Client: How does a binder cover exposed hydrophobic side chains on a set of strands while also satisfying the charged loop beside them? That is the problem posed by this site on the VaFE repeat-containing surface-anchored protein from Actinomycetes.

The target, possibly a single domain, is: MTSKKVEPKNPVIKTKASLDGDQVKAGAKVVDTVSYEDLIPGKEYTLSAQLINKADESVVGEGSAKFTPEQASGSTKVEIVVNDSVKGVVESAVAFETLTSAVVDKDGNEVSEETKIA

The starting nanobody is: QVQLVESGGGSAQPGGSLRLSCAVSGSLSNIFRMGWFRQAPGKQRELVARIFSPDGFINYADSVKGRFTISRDNGWNTVYLQSNSLKPEDSAVYYCNVRDFLRTFSDYYDYWGQGTQVTVSS

Computed backbone of the complex, before any changes:
Amino acid sequence: MTSKKVEPKNPVIKTKASLDGDQVKAGAKVVDTVSYEDLIPGKEYTLSAQLINKADESVVGEGSAKFTPEQASGSTKVEIVVNDSVKGVVESAVAFETLTSAVVDKDGNEVSEETKIA
Amino acid sequence: QVQLVESGGGSAQPGGSLRLSCAVSGSLSNIFRMGWFRQAPGKQRELVARIFSPDGFINYADSVKGRFTISRDNGWNTVYLQSNSLKPEDSAVYYCNVRDFLRTFSDYYDYWGQGTQVTVSS
């Protein structure tokens, strides 16, 4: 019986999600394009985004998207909706994205619960 | 077993300078931002400066703008605070802080160093 050591993968997601205050008001919808590298083709991933007010680090919007990449590198989109409770405009915000999967870890091992990828 | 270790504190004269460093070790998941906070005796801990990882944006407290500069290395292993034109009011314990998002997107953890004392003579 032989076993092989799986080489570690370095999944990376990249985005530019700094937003001006005019775009960040109650009910606004912002589409963010997120590039990725070193994902496992054919496996489902969840991209989650939180829009954060930089003045106080409060979460002022959220979004998520599921996708199944056909290649290890590519891009996908997530729609972020600004909370209805936001008053006026948020002068300066940043989107913070994370990537998870309920089927695979970063190295390609099967998992049975939502697992952080990047 | 993330550890933050501050260094560079000490005594200074008014108008002097100190450079604080914070060495970060251990495995962090998703660093959202690093920052420096300070606490004088009898006062609440207050933000001094922070830098956000997604876009590199920097906040400074109004009381330190133009005098202090936050920076970091490319790997987020060290964060610095260059503290110029020091005033007696800057005397405090200075803490390094890292906000890290953990296994899920709804959870974060703040890691704190043990602090380094800055004392500016009056």
């Amino acid at each position: 019986m032989t076993s092989k050591k799986v080489e570690p993968k370095n999944p990376v997601i990249k985005t530019k999600a700094s937003l001006d205050g005019d775009q960040v008001k109650a009910g606004a919808k912002v589409v963010d394009t997120v590039s990725y590298e070193d994902l496992i083709p054919g496996k489902e991933y969840t991209l989650s985004a939180q829009l954060i007010n930089k003045a106080d680090e409060s979460v002022v919007g959220e979004g998520s998207a599921k996708f199944t990449p056909e290649q290890a590198s590519g891009s996908t989109k997530v729609e972020i909706v600004v909370n209805d409770s936001v008053k006026g405009v948020v002068e300066s915000a940043v989107a913070f994205e994370t990537l998870t999967s309920a089927v695979v870890d970063k190295d390609g091992n099967e998992v049975s619960e939502e697992t952080k990828i990047a | 077993q993330v550890q933050l270790v501050e260094s560079g504190g000490g005594s200074a004269q008014p108008g002097g300078s100190l450079r604080l460093s914070c060495a970060v070790s251990g495995s962090l998941s998703n660093i959202f931002r690093m920052g420096w906070f300070r606490q004088a005796p009898g006062k609440q801990r207050e933000l001094v400066a922070r830098i956000f990882s997604p876009d590199g944006f920097i906040n400074y407290a109004d009381s330190v703008k133009g005098r202090f500069t936050i920076s970091r290395d490319n790997g987020w292993n060290t964060v610095y605070l260059q503290s110029n034109s020091l005033k007696p009011e800057d005397s405090a314990v200075y803490y390094c802080n890292v906000r890290d998002f953990l296994r899920t997107f709804s959870d974060y953890y703040d890691y704190w160093g043990q602090g380094t004392q800055v004392t500016v003579s009056s």

Consultant: It has to bury nonpolar surface and find partners for the polar groups it takes out of water. All structures and binding outcomes here are computed, not measured. Numbering is sequential along each chain, not by an antibody scheme.

Client: The first round is D55Y. In CDR2, Asp55 forms a salt bridge with target Lys54, hydrogen-bonds to Ser18 and touches Val94. True or false: this replacement would favor binding.

Consultant: False; it is predicted to disfavor binding greatly. No reliable pose emerges. Tyrosine is bulky and neutral, so losing the charge pair is a likely cause.

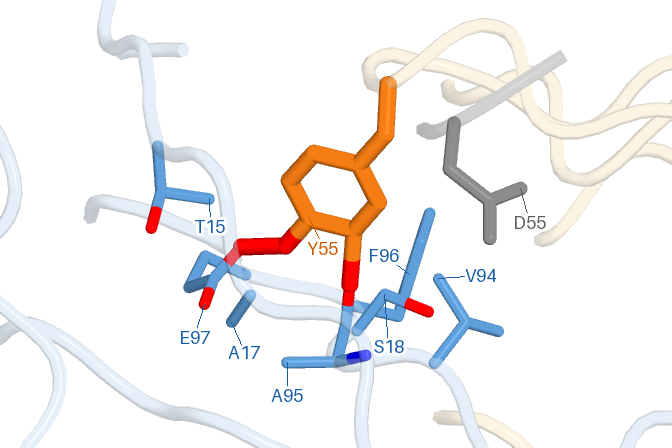
D55Y, with the old side chain gray, the new one orange and target residues, including Ser18, Val94 and Phe96, blue. Throughout, dashed lines are the polar contacts of just the one model drawn; the text goes by what most predictions agree on, which may be fewer bonds.

Client: Arg103 in CDR3 has no lasting contact with the target. How does R103G alter recognition?

Consultant: Predicted recognition is essentially unchanged. Glycine only grazes target Thr98, suggesting that little is lost or gained.

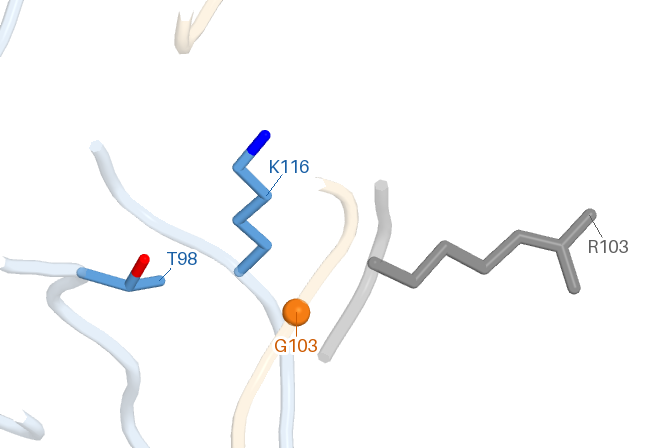
R103G near target Thr98 and Lys116.

Client: Asn30 in CDR1 lies against target Phe96 and hydrogen-bonds to Lys116. Is N30Y an improvement?

Consultant: No; modelled binding is neither better nor worse. Tyrosine meets target Phe96, Thr98, Lys116 and Ala118, hydrogen-bonding to the Ala118 backbone, while binder Phe105 settles against target Gln50. These gains may merely offset the lost bond to Lys116.

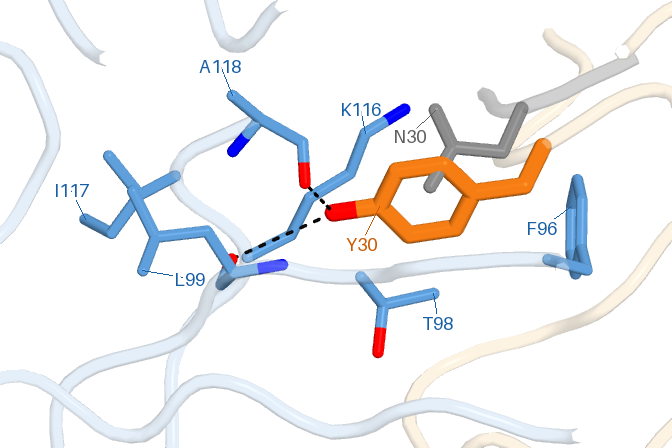
N30Y among target Phe96, Thr98, Lys116 and Ala118.

Client: Ser29 in CDR1 touches target Lys116 and makes a backbone hydrogen bond with it. True or false: S29R would favor binding.

Consultant: False; binding is expected to stay about level. The backbone bond survives, which may explain the tolerance. Binder Asp55 loses its hydrogen bond to target Ser18 at no evident cost.

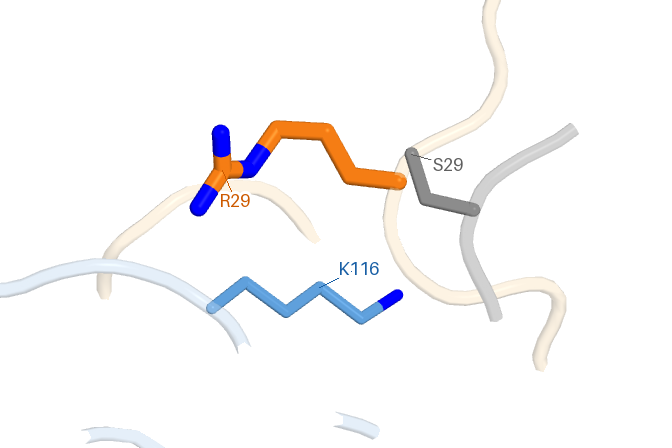
S29R beside target Lys116.

Client: Arg99 in CDR3 forms a salt bridge with target Glu57. What does R99N do to recognition?

Consultant: Predicted recognition worsens, and the binder cannot be placed with confidence. Asparagine, short and uncharged, probably cannot stand in as the carboxylate's partner.

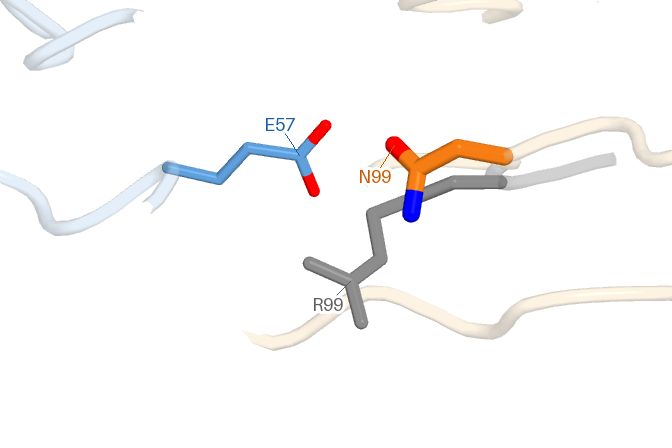
R99N with target Glu57.

Client: Arg50 in CDR2 also pairs with target Glu57, and hydrogen-bonds to the backbone of Lys54 and Ala55. Does R50P improve binding?

Consultant: No, it is a predicted regression, with no dependable pose. Proline offers neither charge nor hydrogen-bond donors, and may also distort the binder's backbone.

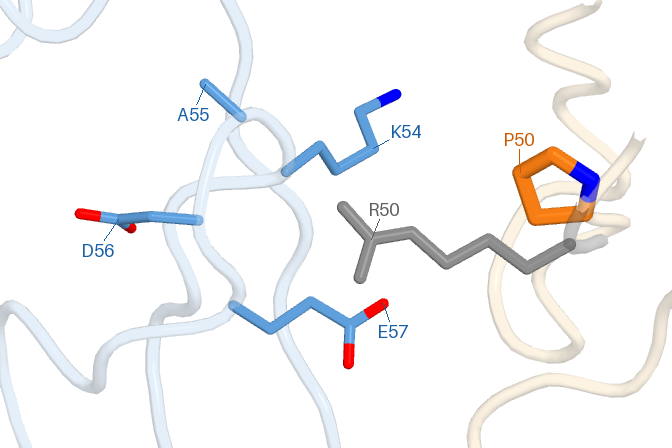
R50P by the target loop from Lys54 to Glu57.

Client: Phe105 in CDR3 just brushes target Gln50. True or false: F105P would favor binding.

Consultant: False; computed binding is about the same. Proline rests against Gln50, and the ring it replaces apparently contributes little in this design. The starting sequence remains the best design so far.

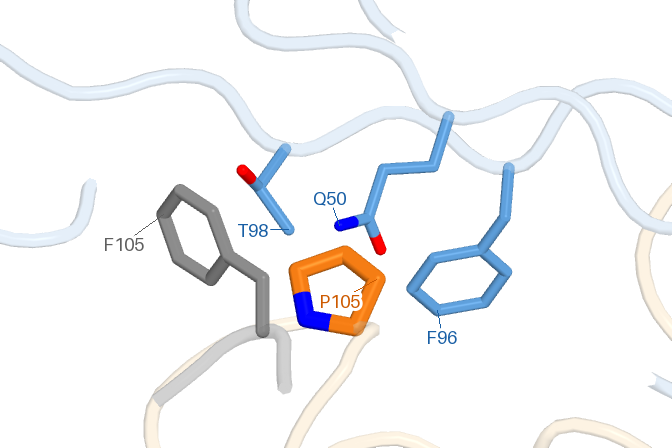
F105P near target Gln50, Phe96 and Thr98, with the old binder laid onto the new pose.

Client: Phe32 in CDR1 sits against target Ile52, Glu57, Val94 and Phe96. How does F32L alter recognition?

Consultant: Predicted recognition improves, so F32L is carried forward. Leucine keeps only the Ile52 and Glu57 contacts. Binder Phe105 now leans on target Gln50, while binder Asp55 loses its bond to target Ser18. The contacts alone don't explain the gain; perhaps a smaller hydrophobic side chain lets the surfaces fit more easily.

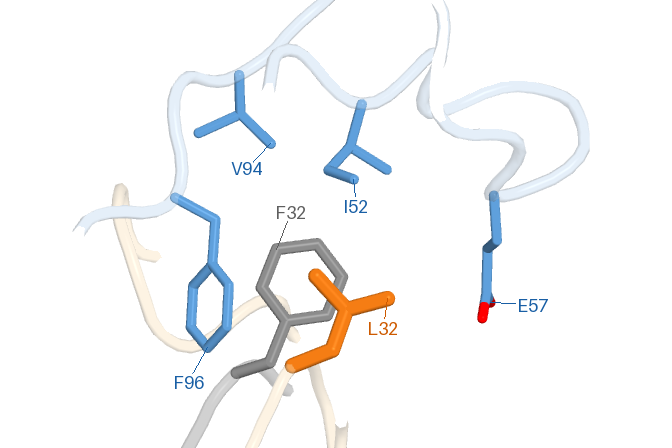
F32L among target Ile52, Glu57, Val94 and Phe96.

Client: In that design, binder Arg103 skims target Thr115 and Lys116. Does R103I represent an improvement?

Consultant: Yes, a predicted improvement, and it is kept. Isoleucine lies across target Thr98, Thr100 and Lys116. Binder Tyr108 gains a hydrogen bond to target Gln50, and binder Asn30 switches its bond from target Lys116 to the Glu97 backbone. Binder Leu32 trades target Glu57 for Phe96, and binder Phe101 leaves target Ile52.

Since glycine here brings no gain in the starting design, removing arginine is probably not enough. Isoleucine plausibly suits the threonine methyl groups and the lysine's hydrocarbon stem.

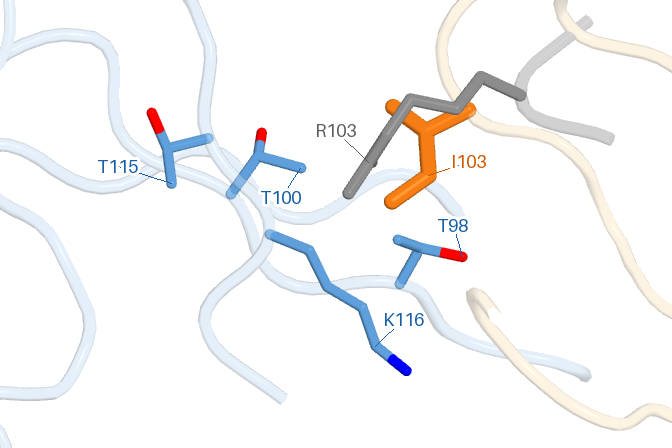
R103I with target Thr98, Thr100, Thr115 and Lys116.

Client: Phe101 in CDR3 contacts target Gln50 and Phe96. True or false: relative to the best design so far, F101Y would favor binding.

Consultant: True, by prediction, and it joins the kept replacements. Tyrosine retains only the Phe96 contact. Binder Phe105 reaches target Ser48, and binder Ile103 shifts from target Thr98 to Thr115. Binder Asn30 bonds to target Lys116 again instead of Glu97, though it no longer packs against that lysine. The new hydroxyl has no evident target partner, so the benefit may come from these adjustments.

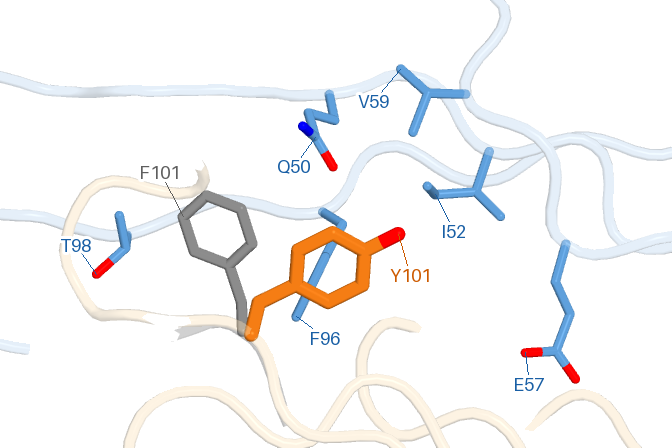
F101Y near target Gln50, Ile52, Glu57 and Phe96.

Client: Binder Asn30 now touches target Phe96 and hydrogen-bonds to Thr98 and Lys116. How does N30P change recognition?

Consultant: Predicted recognition worsens sharply, leaving no trustworthy pose. Tyrosine is tolerated here in the starting design, so the lost side-chain bonds may not be the whole story. Proline's rigid backbone probably bends CDR1 out of shape.

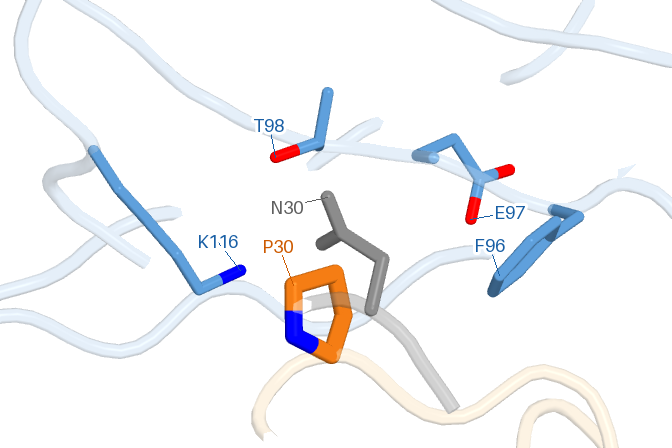
N30P laid onto the earlier design's pose, by target Phe96, Glu97, Thr98 and Lys116.

Client: Pro54 in CDR2 rests on target Val94 and Phe96. Is P54R an improvement?

Consultant: No, modelled binding regresses. Arginine keeps both contacts and adds a hydrogen bond to target Thr15 and a salt bridge with Glu97, so the contacts don't account for it. Proline may hold the loop in a useful shape, and new polar bonds need not repay the cost of shedding water.

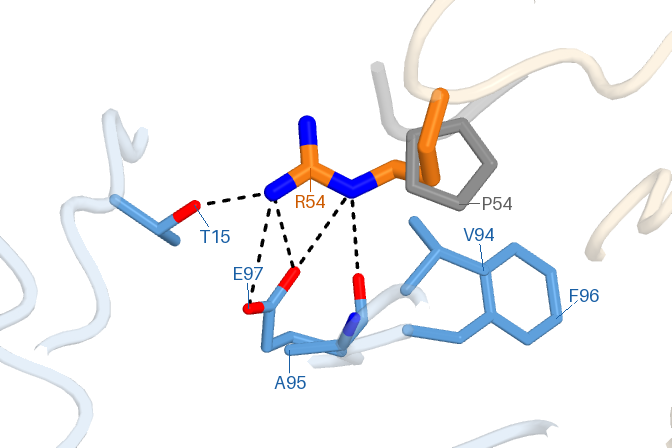
P54R with target Thr15, Val94, Phe96 and Glu97.

Client: Binder Phe105 now covers target Ser48, Ala49, Gln50, Phe96, Glu97 and Thr98, with a backbone hydrogen bond to Gln50. True or false: F105R would favor binding.

Consultant: False; it is expected to disfavor binding. Arginine finds no stable contact, and binder Ile103 loses touch with target Thr115. A flat, nonpolar ring likely suits these strands better than a flexible cation. Proline may be harmless in the earlier round because the ring is scarcely engaged there.

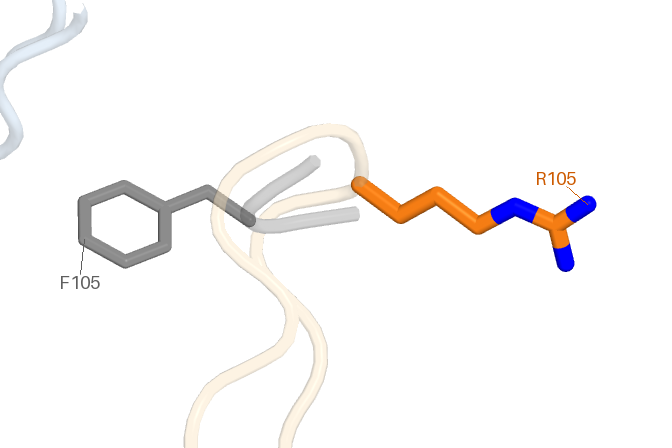
F105R, with the old binder laid onto the new pose and no target residue near enough to draw.

Client: Ser106 in CDR3 makes no consistent target contact. How does S106R affect recognition?

Consultant: Computed recognition is about unchanged, so serine stays. Arginine also finds no partner and presumably faces water. Elsewhere, gains by binder Asn30, a shift of Ile103 and losses by Phe105 seem to cancel.

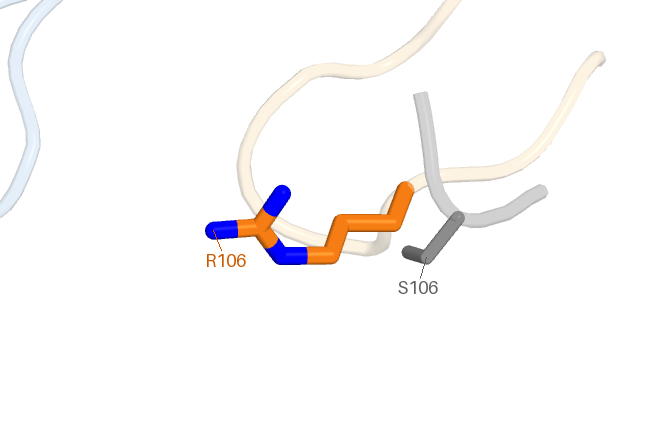
S106R, with no target residue near enough to draw.

Client: Binder Arg99 lies against target Glu57, keeping their salt bridge. Does R99L represent an improvement?

Consultant: No, a large predicted regression. Leucine hardly reaches Glu57 and the pose shifts. Binder Asn30 loses its bond to target Lys116, while binder Ile103 and Phe105 leave target Thr115 and Ser48, respectively. With both a polar and a nonpolar neutral replacement faring worse, arginine's charge and reach probably matter.

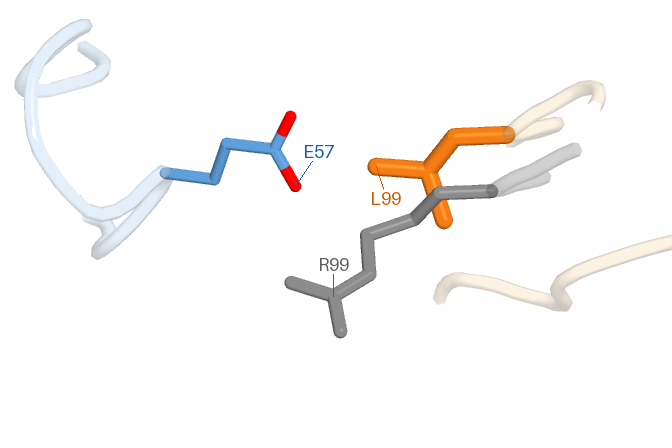
R99L with target Glu57.

Client: Binder Asp55 pairs with target Lys54 and touches Val94. True or false: D55S would favor binding.

Consultant: False; predicted binding falls steeply, with no convincing pose. Small serine and bulky tyrosine both fare badly, which points to the missing negative charge more than to size.

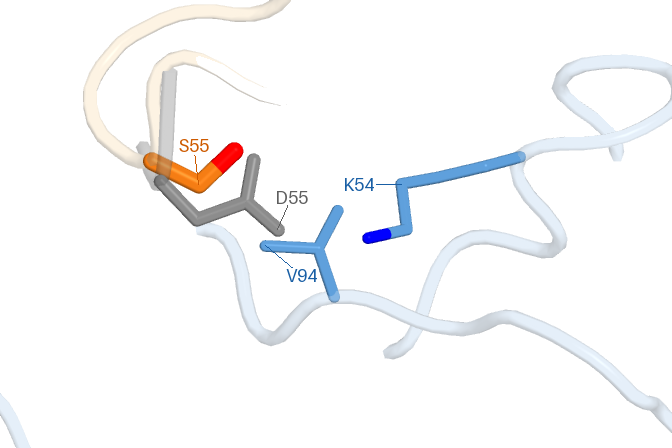
D55S laid onto the earlier design's pose, beside target Lys54 and Val94.

Client: Which design is best overall?

Consultant: The one carrying F32L, R103I and F101Y. It is predicted to bind far better than the start, with a confidently modelled interface.

Its sequence is: QVQLVESGGGSAQPGGSLRLSCAVSGSLSNILRMGWFRQAPGKQRELVARIFSPDGFINYADSVKGRFTISRDNGWNTVYLQSNSLKPEDSAVYYCNVRDYLITFSDYYDYWGQGTQVTVSS

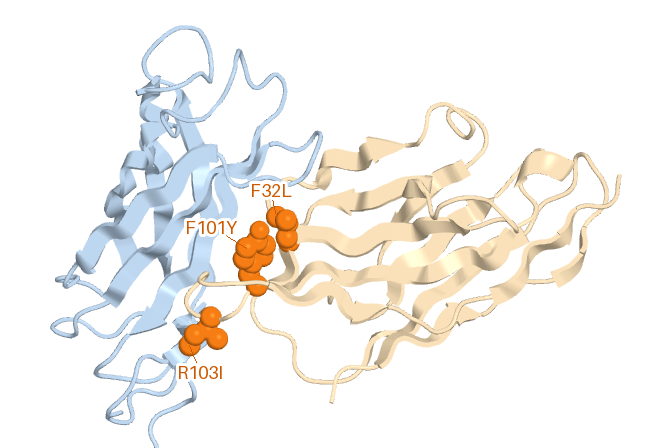
The whole final complex, target pale blue and binder pale orange, with side chains that differ from the start as orange spheres.

Client: What does this target want from a binder?

Consultant: At the charged loop, the predictions favor complementary charges: binder Arg50 and Arg99 around target Glu57, and binder Asp55 opposite target Lys54. Binder Arg33, Phe52 and Phe57 also meet this loop, though no round tests them.

Across the strands, they favor well-fitted, largely nonpolar side chains on the binder: leucine at 32 against target Ile52 and Phe96, tyrosine at 101 on Phe96, isoleucine at 103 by Thr115 and Lys116, and phenylalanine at 105 between Gln50 and Thr98. They also favor keeping the binder's proline at 54, over target Val94 and Phe96.

They argue against neutralizing binder positions 55 or 99, placing proline at 30 or 50, or putting arginine at 54 or 105. Positions 29 and 106 accept arginine without benefit. Extra contacts alone are a poor guide: predicted binding improves when the loop's charge pairs stay intact and the fit along the strands is refined.